The surface covered by this nanobody, on a thioesterase superfamily protein from Gammaproteobacteria, consisted of valine-rich strands bordered by loops. Small nonpolar side chains made up much of it, with polar and positively charged ones alongside.

Target sequence: MTLPRDREPSLRILARPTDTNASGDIFGGWLMSWTDIAGSIVAFRRARGRIVTVAVKNFNFIQPVYVDDLVSFYAEVIKVGHTSLTVEVIVYAERNRAEDTCEQVASAHLVYVALDENRRPRPVPTTDN

Starting nanobody: QLQLQESGPGLVKPSETLSLTCTVSGGPVLDTDYYWSWIRQPPGKGLEWIGHIFYLGVTLYNPSLENRVTISVDTSKNQFSLKLSSVTAADTAVYYCARGDLGYLSEDYFDYRGQGTLVTVSS

In silico complex, binder last:
Amino acid sequence: MTLPRDREPSLRILARPTDTNASGDIFGGWLMSWTDIAGSIVAFRRARGRIVTVAVKNFNFIQPVYVDDLVSFYAEVIKVGHTSLTVEVIVYAERNRAEDTCEQVASAHLVYVALDENRRPRPVPTTDN
Amino acid sequence: QLQLQESGPGLVKPSETLSLTCTVSGGPVLDTDYYWSWIRQPPGKGLEWIGHIFYLGVTLYNPSLENRVTISVDTSKNQFSLKLSSVTAADTAVYYCARGDLGYLSEDYFDYRGQGTLVTVSS
């Protein structure tokens, strides 16, 4: 498969030896952490400010991530509540940096809450003003 | 049908800790679609939001209370709880536990709410 052609990723990260277990696989915690960061980028922009992660839904580990994989995170806001946002993140790994190899390695839905300066929930701004 | 029931002492002495429990029946407390909240109503005043607890254990508290409040979940008993430390007479109120839909997070709208329990802070 290939990376999405009509979108840019929120993040593109090279998997490094320091992030692996003994078998050469990237720890799931690493992948979950970067997935959250990727989702927070689009959530922050849509909320026009501070957000916090409050839930992770449907986190699927589909394929391993290996050292030297180029990992791309595609994040999209799929639902806007009153003070919350749901972001879908789809994660791909390119296995051979010299060749066009690509596998989906994960998917997740993350829920963020928009916060004001006092850490209280605030309305997510409308797109039309 | 989901039901929420508050329990705990109705009388608390000044400087002590107010402790309440909400027992959830008709559905699990650990559910990725919902969050759990405490609100209160002092005599003759409007509702005041105390805080929320979410699936990941993240808590959000009213800033006016955050130094004194702790909300927690006990999944083995299907309950969540409130502790409010260093209470004064100003903390006398009817306390409610509530459930919110994570798709519509709010400080003042909840899809289920308990009957409420009066807690009086007095010597």
């Amino acid at each position: 498969m290939t990376l999405p052609r009509d979108r840019e990723p929120s993040l593109r990260i090279l998997a490094r030896p320091t992030d692996t277990n003994a078998s050469g696989d990237i720890f799931g915690g690493w992948l979950m952490s970067w997935t959250d960061i990727a989702g927070s980028i689009v959530a922050f922009r849509r909320a026009r400010g501070r957000i916090v992660t409050v839930a992770v839904k449907n986190f699927n580990f589909i394929q391993p991530v290996y050292v030297d994989d180029l990992v791309s995170f595609y994040a999209e806001v799929i639902k806007v509540g009153h003070t919350s946002l749901t972001v879908e993140v789809i994660v791909y790994a390119e296995r051979n940096r010299a060749e066009d190899t690509c596998e989906q390695v994960a998917s997740a839905h993350l829920v963020y809450v928009a916060l004001d300066e006092n850490r209280r929930p605030r309305p997510v701004p409308t797109t039309d003003n | 049908q989901l039901q929420l029931q508050e329990s705990g002492p109705g009388l608390v002495k000044p400087s002590e800790t107010l402790s309440l429990t909400c027992t959830v029946s008709g559905g699990p407390v650990l559910d990725t679609d919902y969050y759990w909240s405490w609100i209160r109503q002092p005599p003759g005043k409007g509702l005041e939001w105390i805080g929320h607890i979410f699936y990941l254990g993240v808590t959000l508290y009213n800033p006016s209370l955050e130094n004194r409040v702790t909300i927690s979940v006990d999944t083995s008993k299907n309950q969540f709880s409130l502790k409010l430390s260093s209470v004064t007479a100003a903390d006398t109120a009817v306390y409610y536990c509530a459930r919110g839909d994570l798709g519509y997070l709010s400080e003042d709208y909840f899809d289920y709410r308990g009957q409420g329990t009066l807690v009086t802070v007095s010597s």

Numbering ran sequentially along each chain, without an antibody scheme. At the outset, the binder's CDR1 loop met target K57, CDR2 lay against target V54 to V56, V113, L115 and P121, and CDR3 reached from target H82 to R120 and P121. Framework residues W49 and P63 added contacts with the target loop bearing R120. All structures and binding effects described here, however plausible, were computed and not measured.

## Candidate 1: F54T

The starting design served as the current lead, and its CDR2 residue F54 rested on target V54 and V113. The F54T variant's predicted grip on the target was looser than before. No reliable bound arrangement emerged, but threonine was probably too small and polar to cover the valines as the ring had.

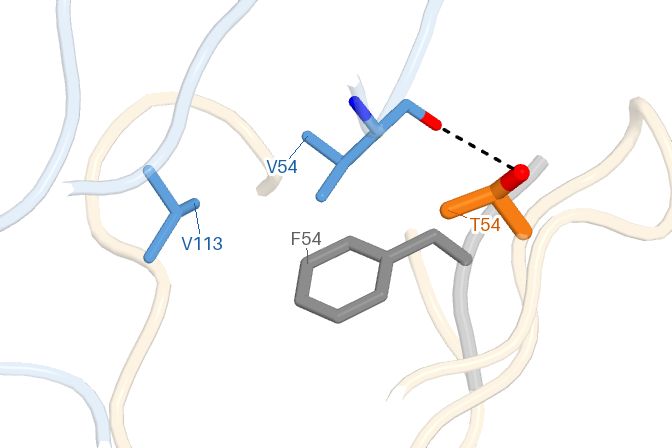
F54T beside target V54 and V113, with the old side chain in gray, the new one in orange and target residues in blue. These views use one predicted model apiece and draw its polar contacts as dashes; the text counts only contacts that most of the models share.

## Candidate 2: F54L, L105F and E107L

F54L replaced the same ring, while L105F and E107L altered CDR3. Binder L105 had touched target V113 and P121 and hydrogen-bonded through its backbone to T83; binder E107 had formed a salt bridge with target R120. Checked in silico, the combination looked like a downgrade. Its placement was uncertain. Leucine could not preserve the salt bridge, although any of the substitutions might have contributed.

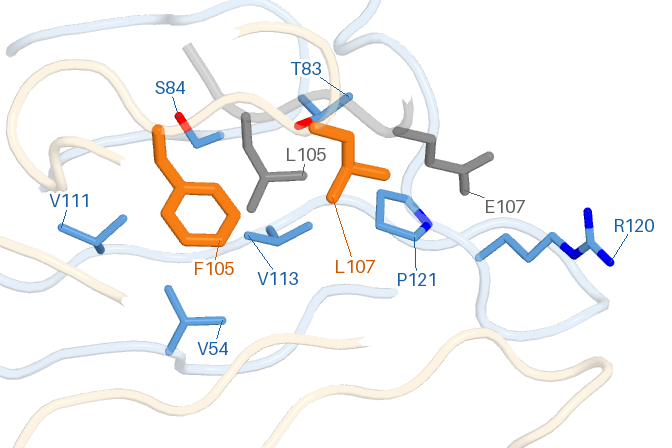
L105F and E107L with target residues including T83, V113, R120 and P121.

## Candidate 3: V58Q, L105H and E107L

V58Q changed a CDR2 residue that grazed target V52, T53 and V54. L105H replaced the leucine on target V113 and P121, and E107L again removed the partner of R120. The predicted outcome was a less stable complex. No dependable contacts could be assigned; polar groups facing nonpolar surface and the missing charge pair were both plausible costs.

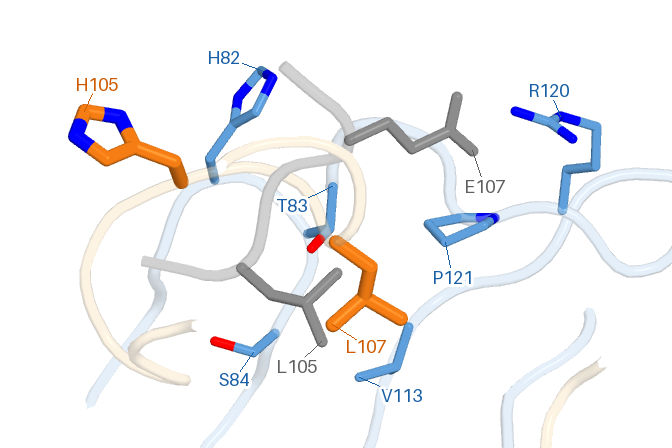
L105H and E107L near target T83, V113, R120 and P121.

## Candidate 4: F54N, Y55F and L60V

These substitutions all fell in CDR2, where F54 covered target V54 and V113, Y55 brushed target V54 to V56, and L60 lay against target L115 and P121. With F54N, Y55F and L60V, modelled binding weakened sharply. The binder had no well-defined position, perhaps because both 54 and 60 had given up nonpolar bulk.

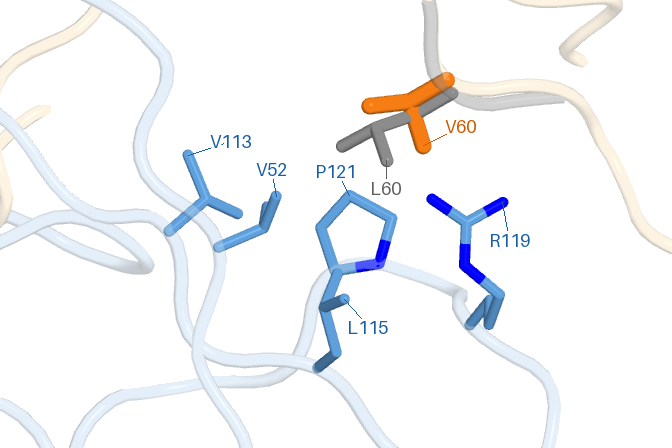
L60V, laid onto the earlier design's pose, near target V52, L115 and P121.

## Candidate 5: Y55V

Y55V exchanged the tyrosine that skimmed target V54, A55 and V56 for a small branched residue. Once it was in the sequence, expected affinity was about the same. The valine settled against target A55, and the result suggested that the ring and hydroxyl had added little. The starting design remained the current lead.

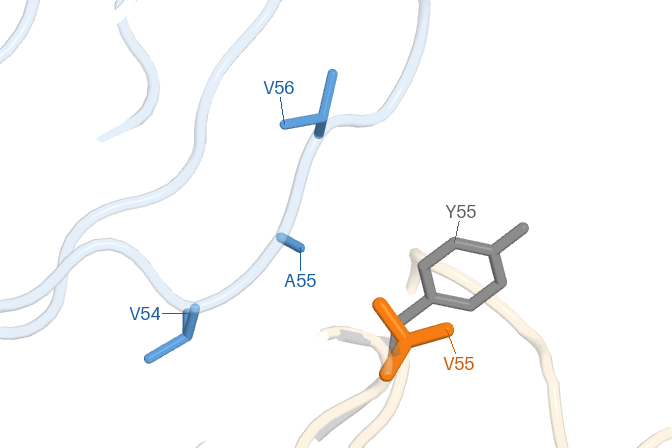
Y55V beside target V54, A55 and V56.

## Candidate 6: T32P

In CDR1, T32 leaned on target K57, the lysine that also paired with binder D33. The T32P variant's computed grip was tighter than before. Proline kept the K57 contact, and binder Y55 now rested on target A55. Because proline restricts the backbone, it may have steadied the loop in a shape suited to this strand. The variant became the current lead.

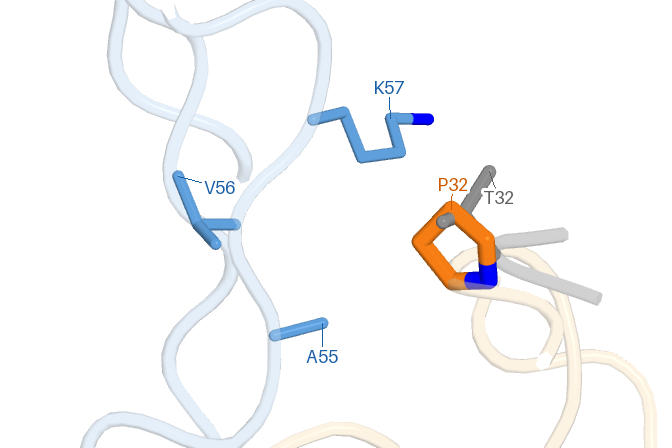
T32P with target A55, V56 and K57.

## Candidate 7: P32I, F54V and Y55W

P32I replaced the proline on target K57, and F54V the ring on target V54 and V113. Y55W enlarged a residue that touched target A55 and shared a backbone hydrogen bond with target V54. In silico, the set looked like a severe downgrade. No trustworthy geometry resulted, leaving a looser loop, poorer valine coverage and crowding by tryptophan as possible causes.

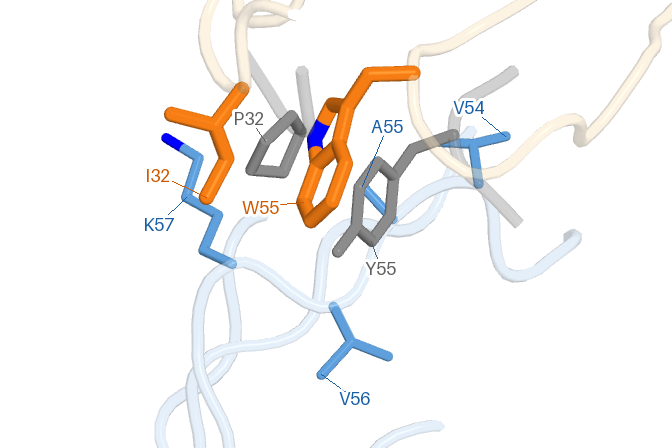
Y55W and P32I along target V54 to K57.

## Candidate 8: L60W

L60W put the largest side chain where the binder's leucine met target L115 and P121. The substitution was predicted to destabilize the complex greatly. The variant could not be placed with confidence. Since tryptophan is also hydrophobic, size or shape was the likelier problem.

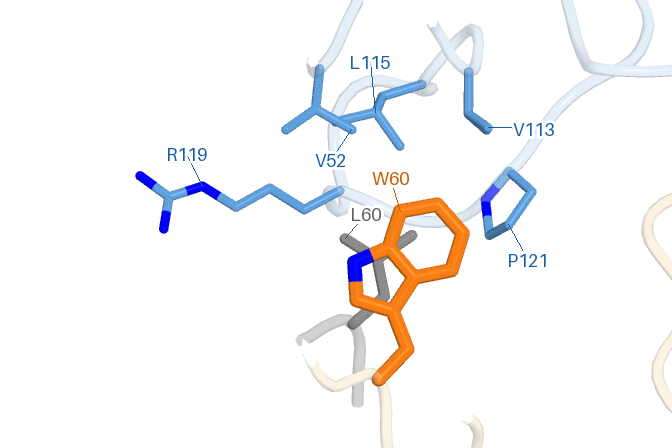
L60W among target V52, V113, L115, R119 and P121.

## Candidate 9: P32E, L56M and G103V

P32E placed an acid at the contact with target K57. L56M altered a CDR2 residue lying along target T53 to V56, backbone-bonded to V54, and G103V a CDR3 residue only lightly touching target G81, H82 and S84. With these substitutions, predicted binding weakened. The new contacts were unresolved; any attraction between glutamate and lysine apparently failed to offset the costs.

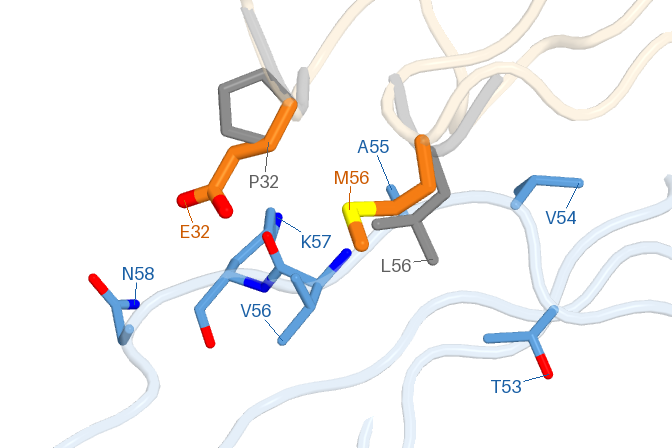
L56M and P32E, laid onto the earlier design's pose, along target T53 to N58.

## Candidate 10: E107F

Binder E107 still formed its salt bridge with target R120. Once E107F was in the sequence, expected affinity was far lower. Although no convincing pose was found, this lone substitution suggested that an aromatic ring was a poor replacement for a negative charge opposite the arginine.

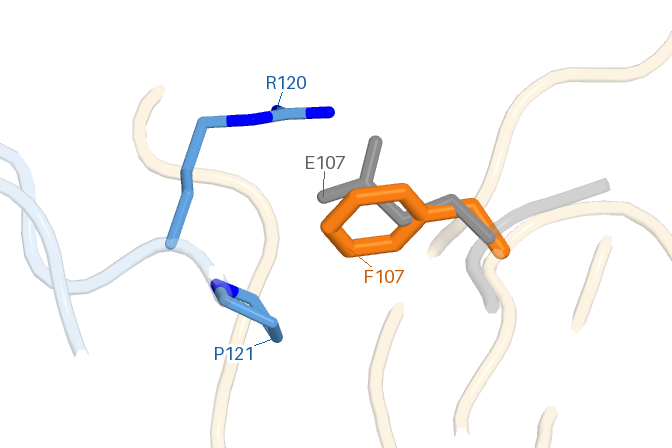
E107F beside target R120 and P121.

## Candidate 11: F54S

F54S reduced the binder's ring over target V54 and V113 to a small hydroxyl-bearing side chain. The variant's modelled grip was much looser than the current lead's. Its bound position remained unclear, but, as with threonine, lost hydrophobic coverage was the likely reason.

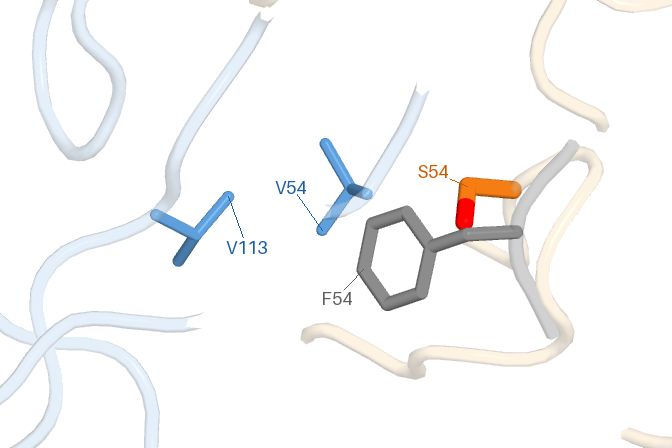
F54S opposite target V54 and V113.

## Candidate 12: P32I

P32I, this time alone, replaced the proline resting on target K57. Checked computationally, it looked like a step down. No firm contacts could be read from the model. Isoleucine offers ample nonpolar surface, so proline's advantage probably lay in its ring and backbone constraint.

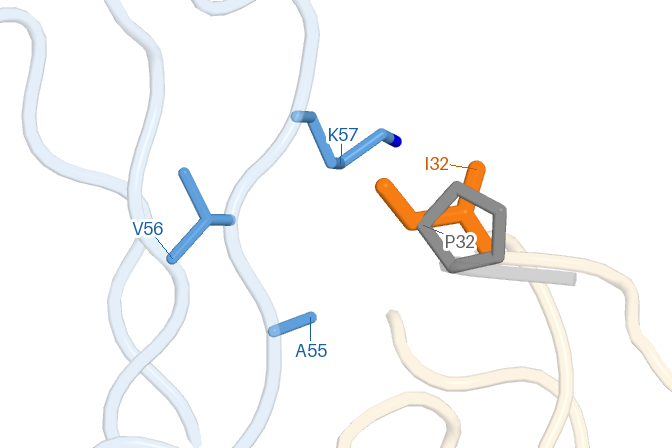
P32I with target A55, V56 and K57.

## Candidate 13: G103E

G103E added an acidic side chain to the CDR3 glycine that skirted target G81, H82 and S84. The computed outcome was a more stable complex. The glutamate lay against target K79 and formed a salt bridge with it, while its backbone hydrogen-bonded to that of target H82. Reaching a positive charge that glycine could not engage plausibly explained the gain. G103E joined T32P in the current lead.

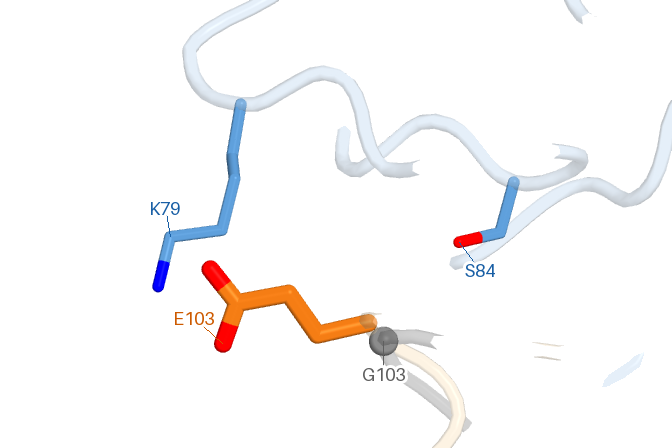
G103E with target K79 and S84.

## Candidate 14: L102M

In CDR3, L102 contacted target V54 and V111 and made a backbone hydrogen bond to target S84. With L102M, predicted binding weakened greatly. Methionine retained S84 and V111 but lost V54. Binder L56 also lost target T53, and binder V58 lost target V52, although framework P63 gained target N118. Leucine's branched shape may have helped seat both loops on the valines.

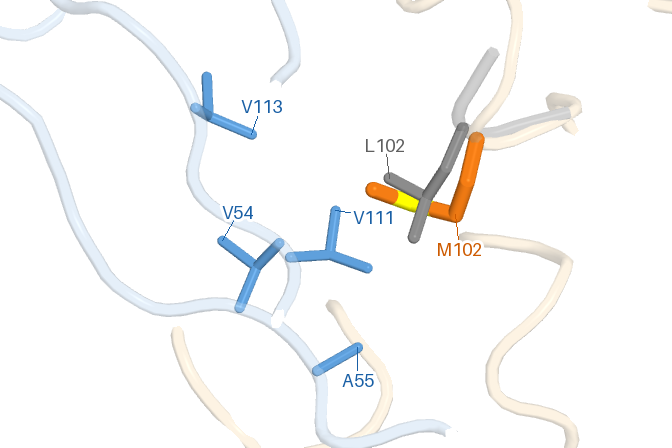
L102M among target V54, A55, V111 and V113.

## Candidate 15: F54S, Y55F and L102K

In the current lead, F54 touched target V54, Y55 touched target A55, and L102 spanned target V54 and V111. Once F54S, Y55F and L102K were introduced, computed affinity fell steeply. No credible binding mode remained. F54S had been costly alone, and a lysine among valines may have added a penalty for burying charge.

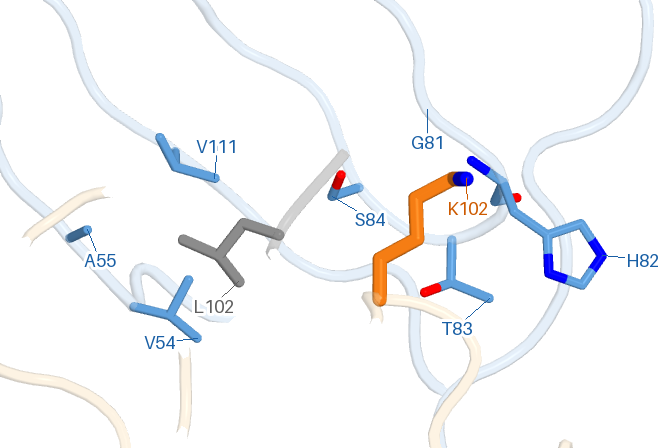
L102K, laid onto the earlier design's pose, near target V54, H82, S84 and V111.

## Candidate 16: L56Y

Binder L56 stretched along target T53 to V56, its backbone hydrogen-bonded to that of target V54. The L56Y variant's predicted grip was far looser. Tyrosine kept only target V56, and the bond disappeared. Binder Y55, V58 and L102 lost target A55, V52 and V54, respectively. New contacts from binder W49, P63 and L105 to target P121, N118 and T83 evidently did not compensate. The larger ring probably pushed CDR2 away from the strand.

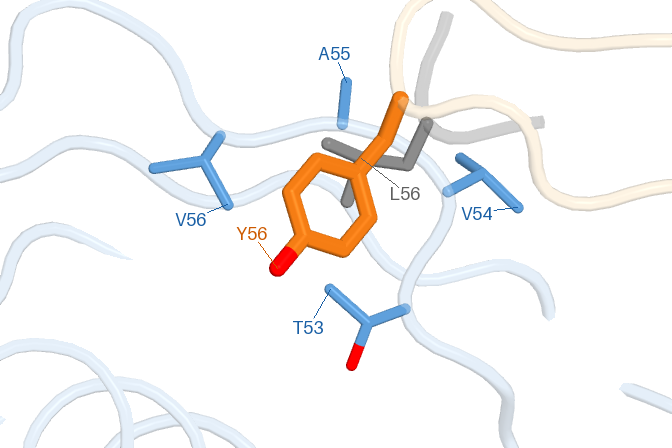
L56Y along target T53, V54, A55 and V56.

## Candidate 17: W36S, V58T and Y109N

V58T gave a hydroxyl to the binder residue now resting on target V52. W36S in CDR1 and Y109N in CDR3 replaced aromatic residues with no lasting target contact. Checked in silico, the combination looked like a major upgrade, and it became the current lead.

Threonine touched target V52 and V54 and hydrogen-bonded to the backbone of target T53, while binder L105 regained its backbone bond to target T83. Being nearly valine's shape, threonine plausibly added a polar bond without sacrificing fit. Binder S36 and N109 made no consistent target contact but could have acted through loop shape, so no single substitution could be credited.

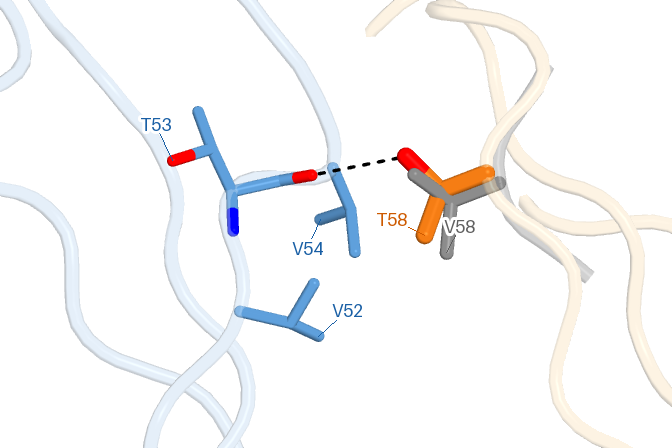
V58T beside target V52, T53 and V54.

## The resulting design

The best design overall carried T32P, W36S, V58T, G103E and Y109N. It was predicted to bind far better than the starting nanobody, and its interface was modelled with confidence.

Final sequence: QLQLQESGPGLVKPSETLSLTCTVSGGPVLDPDYYSSWIRQPPGKGLEWIGHIFYLGTTLYNPSLENRVTISVDTSKNQFSLKLSSVTAADTAVYYCARGDLEYLSEDNFDYRGQGTLVTVSS

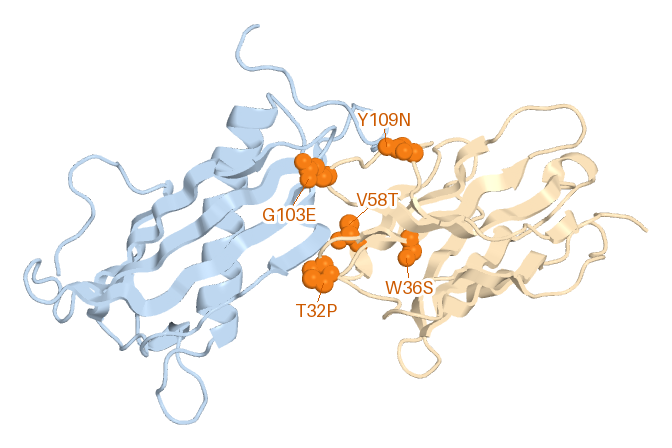
The whole final complex, with the target in pale blue, the binder in pale orange and side chains that differ from the start as orange spheres.

The predictions favored closely fitted hydrophobic side chains at the centre of the interface. The binder's F54 covered target V54 and V113, its L56 followed target T53 to A55, its L102 spanned target V54 and V111, and its L60 met target L115 and P121. Binder L105 covered target V113 and P121, though it was never varied alone.

Around that centre, they favored acids opposite the target's basic residues: binder D33, which was never varied, faced K57, E103 faced K79, and E107 faced R120. They also favored proline at binder position 32 and, as part of a combined change, threonine at 58 within reach of the target's backbone. Binder position 55 tolerated valine in place of tyrosine.

The substitutions to avoid, by these predictions, were small polar residues at binder position 54, large aromatic ones at 56 or 60, methionine at 102, and a nonpolar residue in place of the acid at 107. Hydrophobicity alone appeared insufficient on this surface: the favored side chains covered the valines while leaving the binder's backbone close enough to hydrogen-bond to the target.